# A minibinder on the surface of a sterol-binding domain protein

The starting design is a 69-residue minibinder with three helices, set against a largely hydrophobic patch on its target, a sterol-binding domain protein. All structures here are computed, and every statement about binding comes from a prediction rather than a measurement.

Starting binder: MSSFARKAILAWLAFEYNPKGSDEELYEKFISDLERFFEEYGSTIEEYGESEEEFEREFFEVMREIRRQ

Target: MSNNTLEKLKARFNPEAAKGMNEVFQFHFSDAGSYYLNIQDGTLDVQEGEHDDPSVSLSLTTDTLKGIMSGDINGMTAFMTGKLKATGNVMLATKLTSLFPSE

Predicted starting complex, target first:
């Protein structure tokens, strides 16, 4: 309804990978608006809008996220071409593959 | 020193990238993808103020940080 690509990411969520994690992943979608993923000790809560103090912020389009998730573009290429920007604790981006595995 | 290299590596690892294999195998894949990028976009590593040695150092440092978790 509001963001089909984000809903597909959300459906991949692995609670086991999120145990002990208390982080906020802020997404700024230039083509759809902002959403944040509040991860609290194995749970995921997705909210529309801006979080006051995100752990990491990712800026991209929903099409770019879809391309990354499908393997059509890797995240390095997206970063180097300016389609993906990251600020904050960018090391947390490496957790995304375990939190939202591709299968 | 090289926040660009580190961010490129972290972005490469994000989302769909499953870090299977040894760190050395992953590094060879990363470098292959990086070289393919430079071929496609007509760029060089030096235009970003980097070297393969800097990417190698940052890659293994990032992997050590990931393995600590």

Binder helix 1 lies across target Phe79 and reaches the stretch from Val90 to Leu96. Helix 2 covers target Met76, Thr77, Met80 and Thr81, while helix 3 meets target Thr94. Each trial makes several swaps in the template, meaning the best design so far, and is judged against it.

## Helix 1 and the patch around target Phe79

Trial 1 is F4Y/A11L. Binder Phe4 rests on target Phe79 and Met80, and binder Ala11 touches only Phe79. The pair is expected to enhance affinity. Tyr4 keeps the same partners, while Leu11 also reaches target Leu84, Ala86 and Val90. Leucine probably fills hydrophobic space that alanine leaves empty, though neither swap is tested alone. Both enter the template.

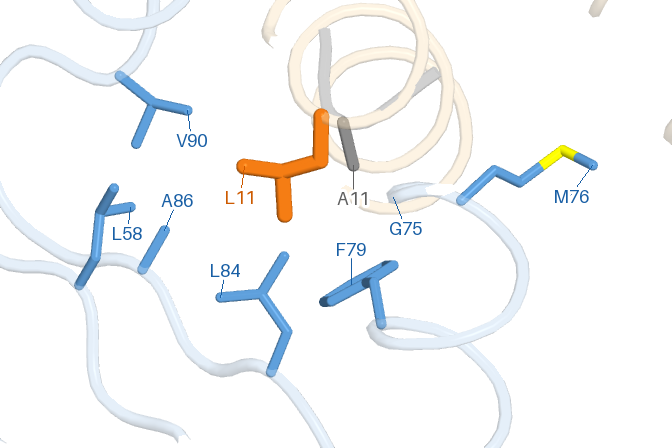
A11L beside target Phe79, Leu84, Ala86 and Val90, with the old side chain gray, the new one orange and target residues blue. The close-ups each come from a single predicted structure, whose polar contacts are dashed; the description keeps to bonds found in a majority of the models.

Trial 2, L11Y/L34V/Q69Y, replaces that leucine, binder Leu34 on target Met76 and Met80, and binder Gln69, which grazes target Met91 and Lys95. Predicted affinity is far lower. Tyr11 hydrogen-bonds to the backbone of target Ala86, and Tyr69 to target Asn89, but Val34 loses Met80 and binder Lys7 loses its own bond to Ala86. New hydrogen bonds may not repay disturbed packing.

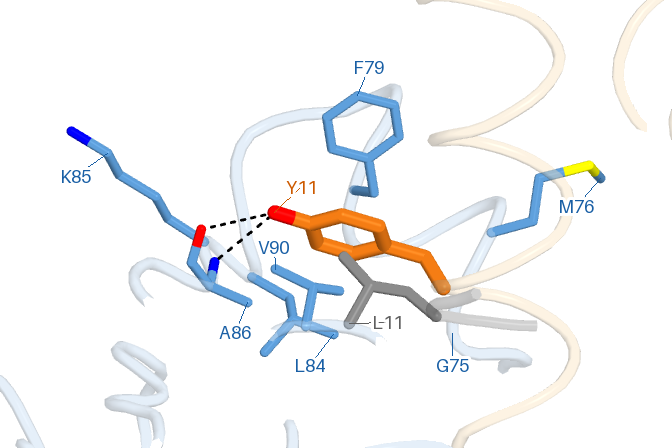
L11Y among target Phe79, Leu84, Lys85 and Ala86.

Trial 3 is K7L/Y41R/E50M. Besides bonding to target Ala86, binder Lys7 lies against Phe79 and Val90. Binder Tyr41 covers target Thr77 and Thr81, and binder Glu50 has no steady partner. The predicted effect is positive. Leu7 keeps the packing without the hydrogen bond, Arg41 only brushes the threonines, and Met50 makes no lasting contact. Leucine may suit these nonpolar neighbours better than a charged lysine, although the credit cannot be divided. All three swaps join the template.

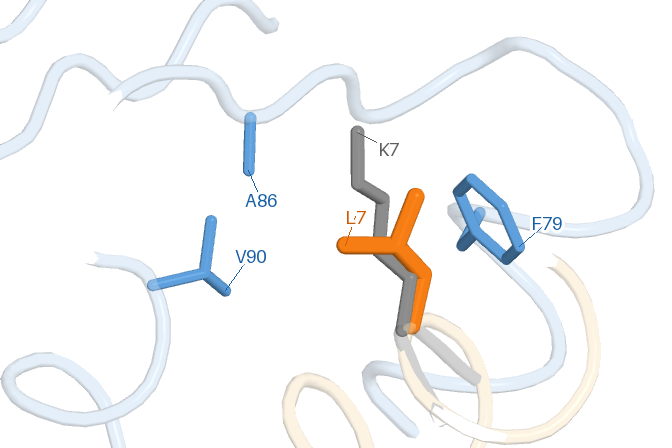
K7L next to target Phe79, Ala86 and Val90.

## Along target Val90 to Thr97

In trial 4, I9A/L10I/R41E, binder Ile9 starts with no steady contact, Leu10 on target Val90 and Met91, and Arg41 beside the threonines. The set is predicted to impair binding. Ile10 keeps both partners, but Glu41 has none, and the backbone hydrogen bond from binder Tyr17 to target Thr97 disappears. Helix 1 may be seated differently.

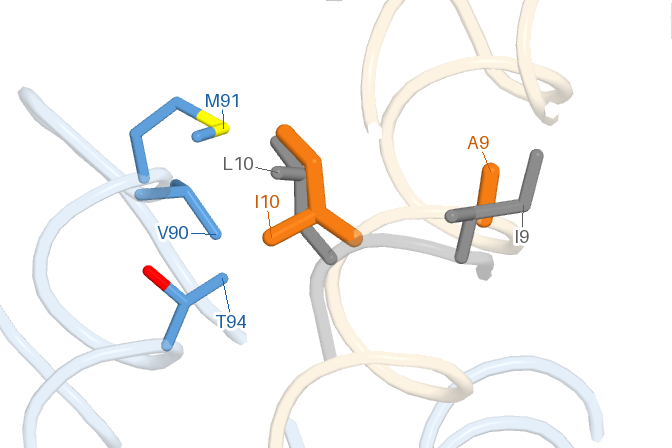
L10I and I9A near target Val90, Met91 and Thr94.

Trial 5, L13V/Y17R/F30H, changes that tyrosine, binder Leu13 on target Thr94, and binder Phe30 on target Met76. It is expected to reduce affinity. Arg17 trades Thr97 for hydrogen bonds to target Ser102 and the backbone of target Met69, while Val13 scarcely reaches Thr94. His30 still meets Met76, but its more polar ring may be a poorer match for methionine.

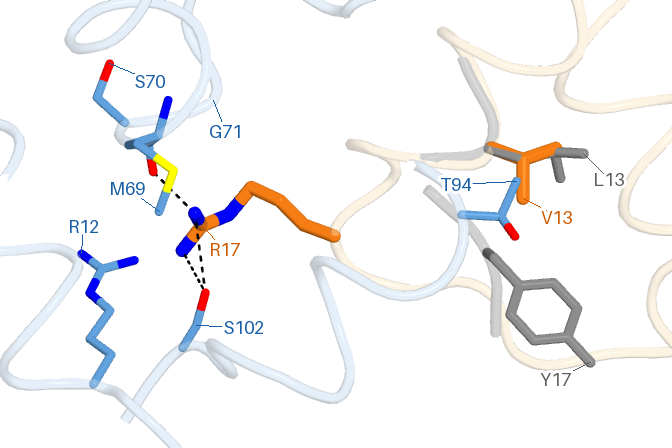
Y17R and L13V with target Met69, Gly71, Thr94 and Ser102, the old binder laid onto the new pose.

Trial 6 is A14G/E16Q/F38W. Binder Ala14 sits on target Ala93, Glu16 skims target Asn74 and Thr97, and Phe38 touches target Met80. The predicted effect is strongly negative. Trp38 keeps Met80, but Gly14 makes only glancing contacts and binder Tyr17 loses its bond. Glycine removes a packing methyl group and tends to destabilize helices, and either could contribute.

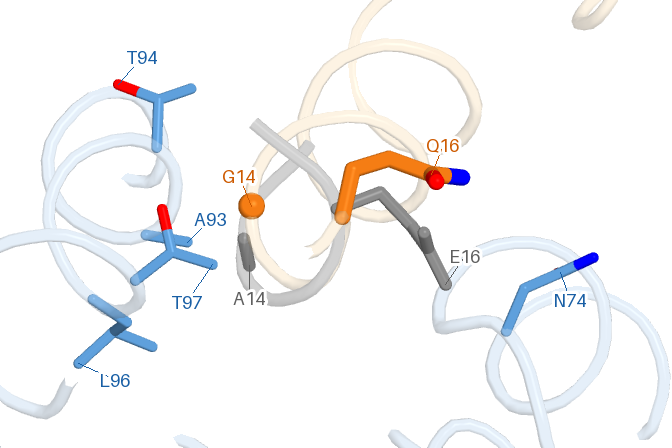
A14G and E16Q facing target Asn74, Ala93 and Thr97.

Trial 7, L10I/I31L, revisits binder Leu10 on target Val90 and Met91, along with binder Ile31, which has no steady partner. It is predicted to be harmless, with no clear gain, so the template stays. Ile10 holds both contacts, suggesting that a similar hydrophobic side chain is acceptable here and that trial 4 suffers from its other swaps.

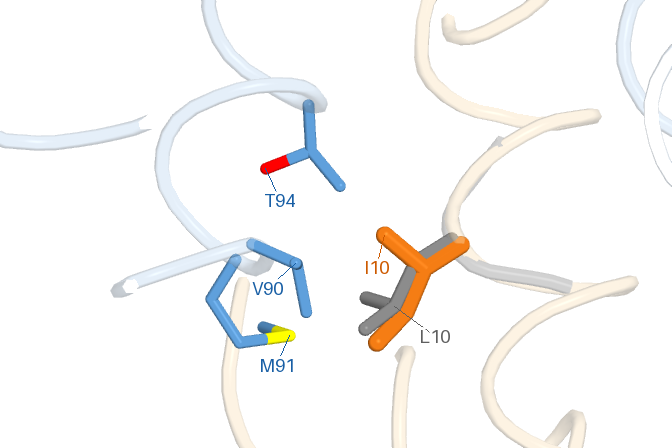
L10I against target Val90 and Met91.

## Helix 2 and target Met80

Trial 8 is E28R/F37V. Binder Glu28 makes no regular contact, whereas Phe37 spans target Thr77, Met80 and Thr81. Predicted affinity is much lower. Arg28 finds no partner either, and Val37 falls short of Thr81. Lost coverage by the aromatic ring is a likely cause, though the charge reversal may also matter.

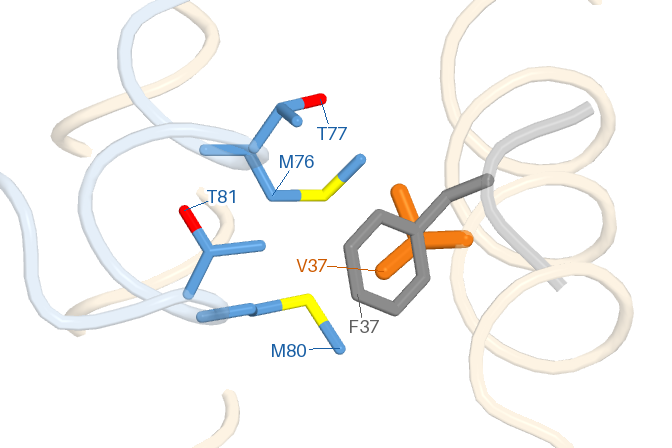
F37V beside target Thr77, Met80 and Thr81.

Trial 9, Y17V/F38I/E65V, alters the binder residues that meet target Thr97, Met80 and Met91, respectively. The combination is predicted to be harmful. Val65 retains Met91, but Val17 lacks the backbone bond and Ile38 loses Met80. Either loss could explain the result.

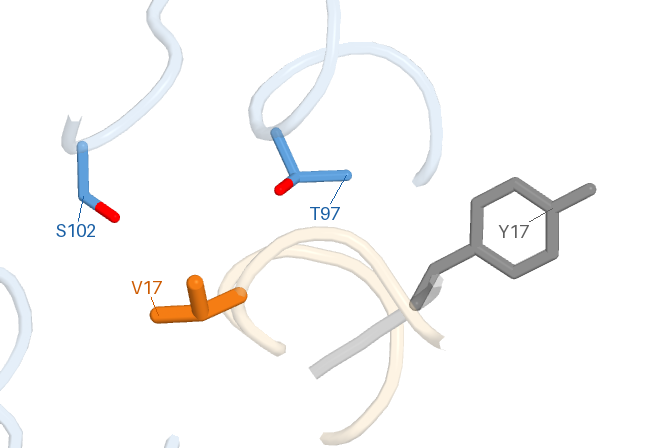
Y17V near target Thr97 and Ser102, the old binder laid onto the new pose.

## The centre of the interface and its flanks

Trial 10 is L7F/L11Y/E65W. Binder Leu7 and Leu11 share target Phe79 and Val90, and binder Glu65 lies on target Met91. The swaps are expected to reduce affinity sharply. The binder cannot be placed reliably, so its contacts offer no explanation, although three bulky rings might crowd the interface.

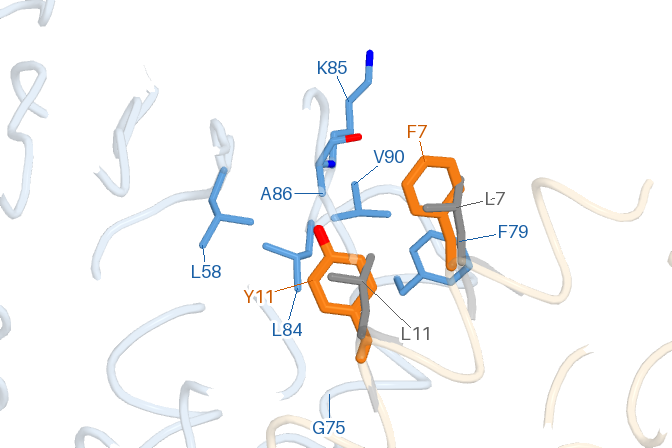
L11Y and L7F around target Phe79, Leu84 and Val90.

In trial 11, W12L/P19H/R41Q, binder Trp12 starts on target Asn74 and Met76, Pro19 without a steady partner, and Arg41 grazing target Thr77 and Thr81. The set is predicted to impair binding severely. Leu12 keeps both neighbours, Gln41 has none, and binder Tyr17 loses its bond. Leucine covers less surface than tryptophan and removing proline may loosen the loop, but the contacts do not clearly explain so large a drop.

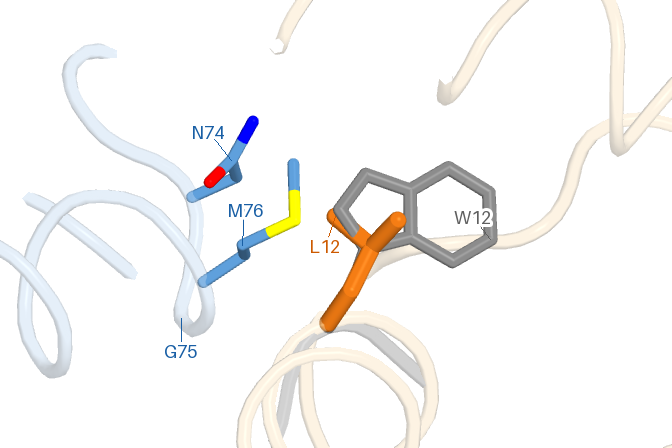
W12L beside target Asn74, Gly75 and Met76.

Trial 12, A8Y/L11M, changes two binder residues that rest on target Phe79. The predicted effect is large and negative. Met11 misses target Val90, and Tyr8 spreads over target Met76, Phe79 and Met80 while binder Tyr4 loses both its partners. The new ring appears to displace its neighbour.

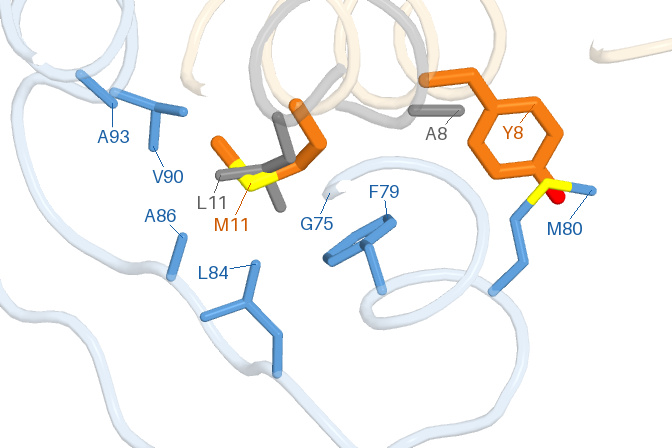
L11M and A8Y with target Phe79, Met80, Leu84 and Val90.

Trial 13, F37L/E65G, removes the binder's ring over target Thr77, Met80 and Thr81 and its glutamate on target Met91. Predicted affinity is far lower. No dependable pose emerges, so reduced coverage and a glycine-weakened helix 3 are only possibilities.

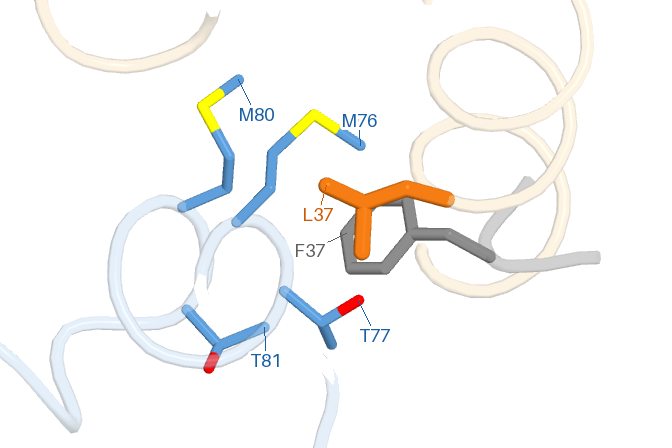
F37L near target Thr77, Met80 and Thr81.

Trial 14 is L10K/F38Q, at binder positions touching target Val90 and Met91, and target Met80, respectively. It is predicted to be very harmful. Lys10 keeps only Met91, Gln38 loses Met80, and contacts with target Thr94 and Thr97 fall away elsewhere. Polar side chains probably match these hydrophobic spots poorly.

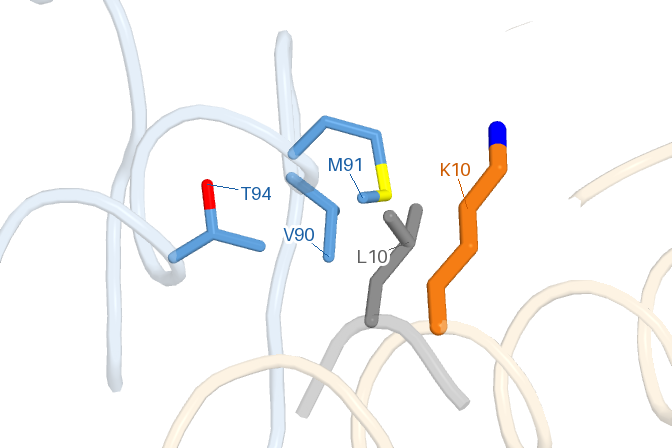
L10K beside target Val90, Met91 and Thr94.

Trial 15, L11V/Y17F/E65Y, replaces binder Leu11 among target Phe79, Leu84, Ala86 and Val90, plus the partners of target Thr97 and Met91. It is expected to reduce affinity greatly. Val11 reaches only Phe79, Phe17 makes faint contacts without the backbone bond, and Tyr65 keeps Met91. Valine seems too short for the space leucine fills.

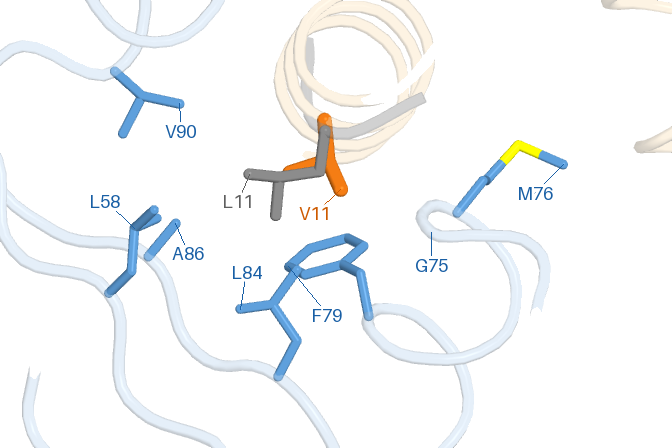
L11V among target Phe79, Leu84, Ala86 and Val90.

Trial 16, L7Y/L11K/A14E, swaps both binder leucines on target Phe79 and the alanine on target Ala93. Predicted affinity is much lower. The pose is too uncertain to read, but burying two charges against a nonpolar surface would plausibly be costly.

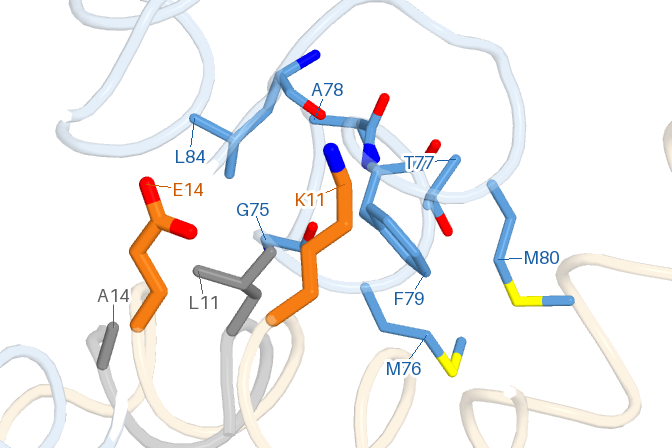
L11K and A14E with target Met76, Phe79 and Leu84, the variant laid onto the earlier design's pose.

## The interface as a whole

The best design is the template from trial 3, carrying F4Y/K7L/A11L/Y41R/E50M. Its predicted affinity is far higher than that of the starting design, and its interface is modelled with confidence.

Final binder: MSSYARLAILLWLAFEYNPKGSDEELYEKFISDLERFFEERGSTIEEYGMSEEEFEREFFEVMREIRRQ

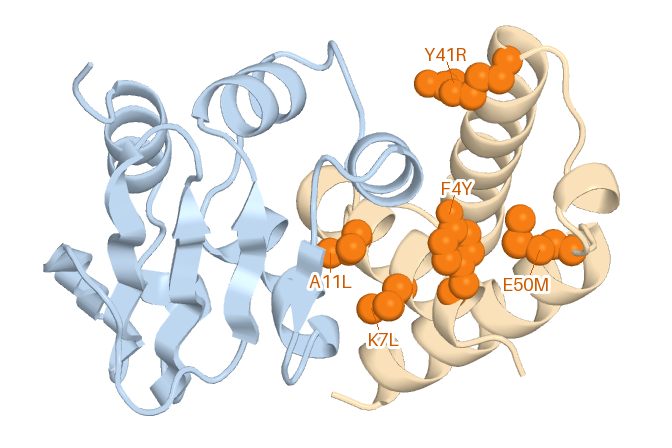
The final complex, with the target pale blue, the binder pale orange and side chains that differ from the start as orange spheres.

The predictions favor hydrophobic side chains of the right size, although grouped swaps make each preference an inference. On binder helix 1, that means leucines at 7 and 11 against target Phe79 and Val90, leucine or isoleucine at 10, alanines at 8 and 14, and aromatic rings at 4 and 12. On helix 2, they favor Phe30, Leu34, Phe37 and Phe38 over the surface around target Met76 and Met80. They also favor keeping the backbone bond from binder Tyr17 to target Thr97.

They disfavor charges in the hydrophobic centre, glycine in the helices, tyrosine at binder positions 8 or 11, and smaller replacements for Leu11 or Phe37. Extra hydrogen bonds at the rim are not predicted to make up for poorer packing.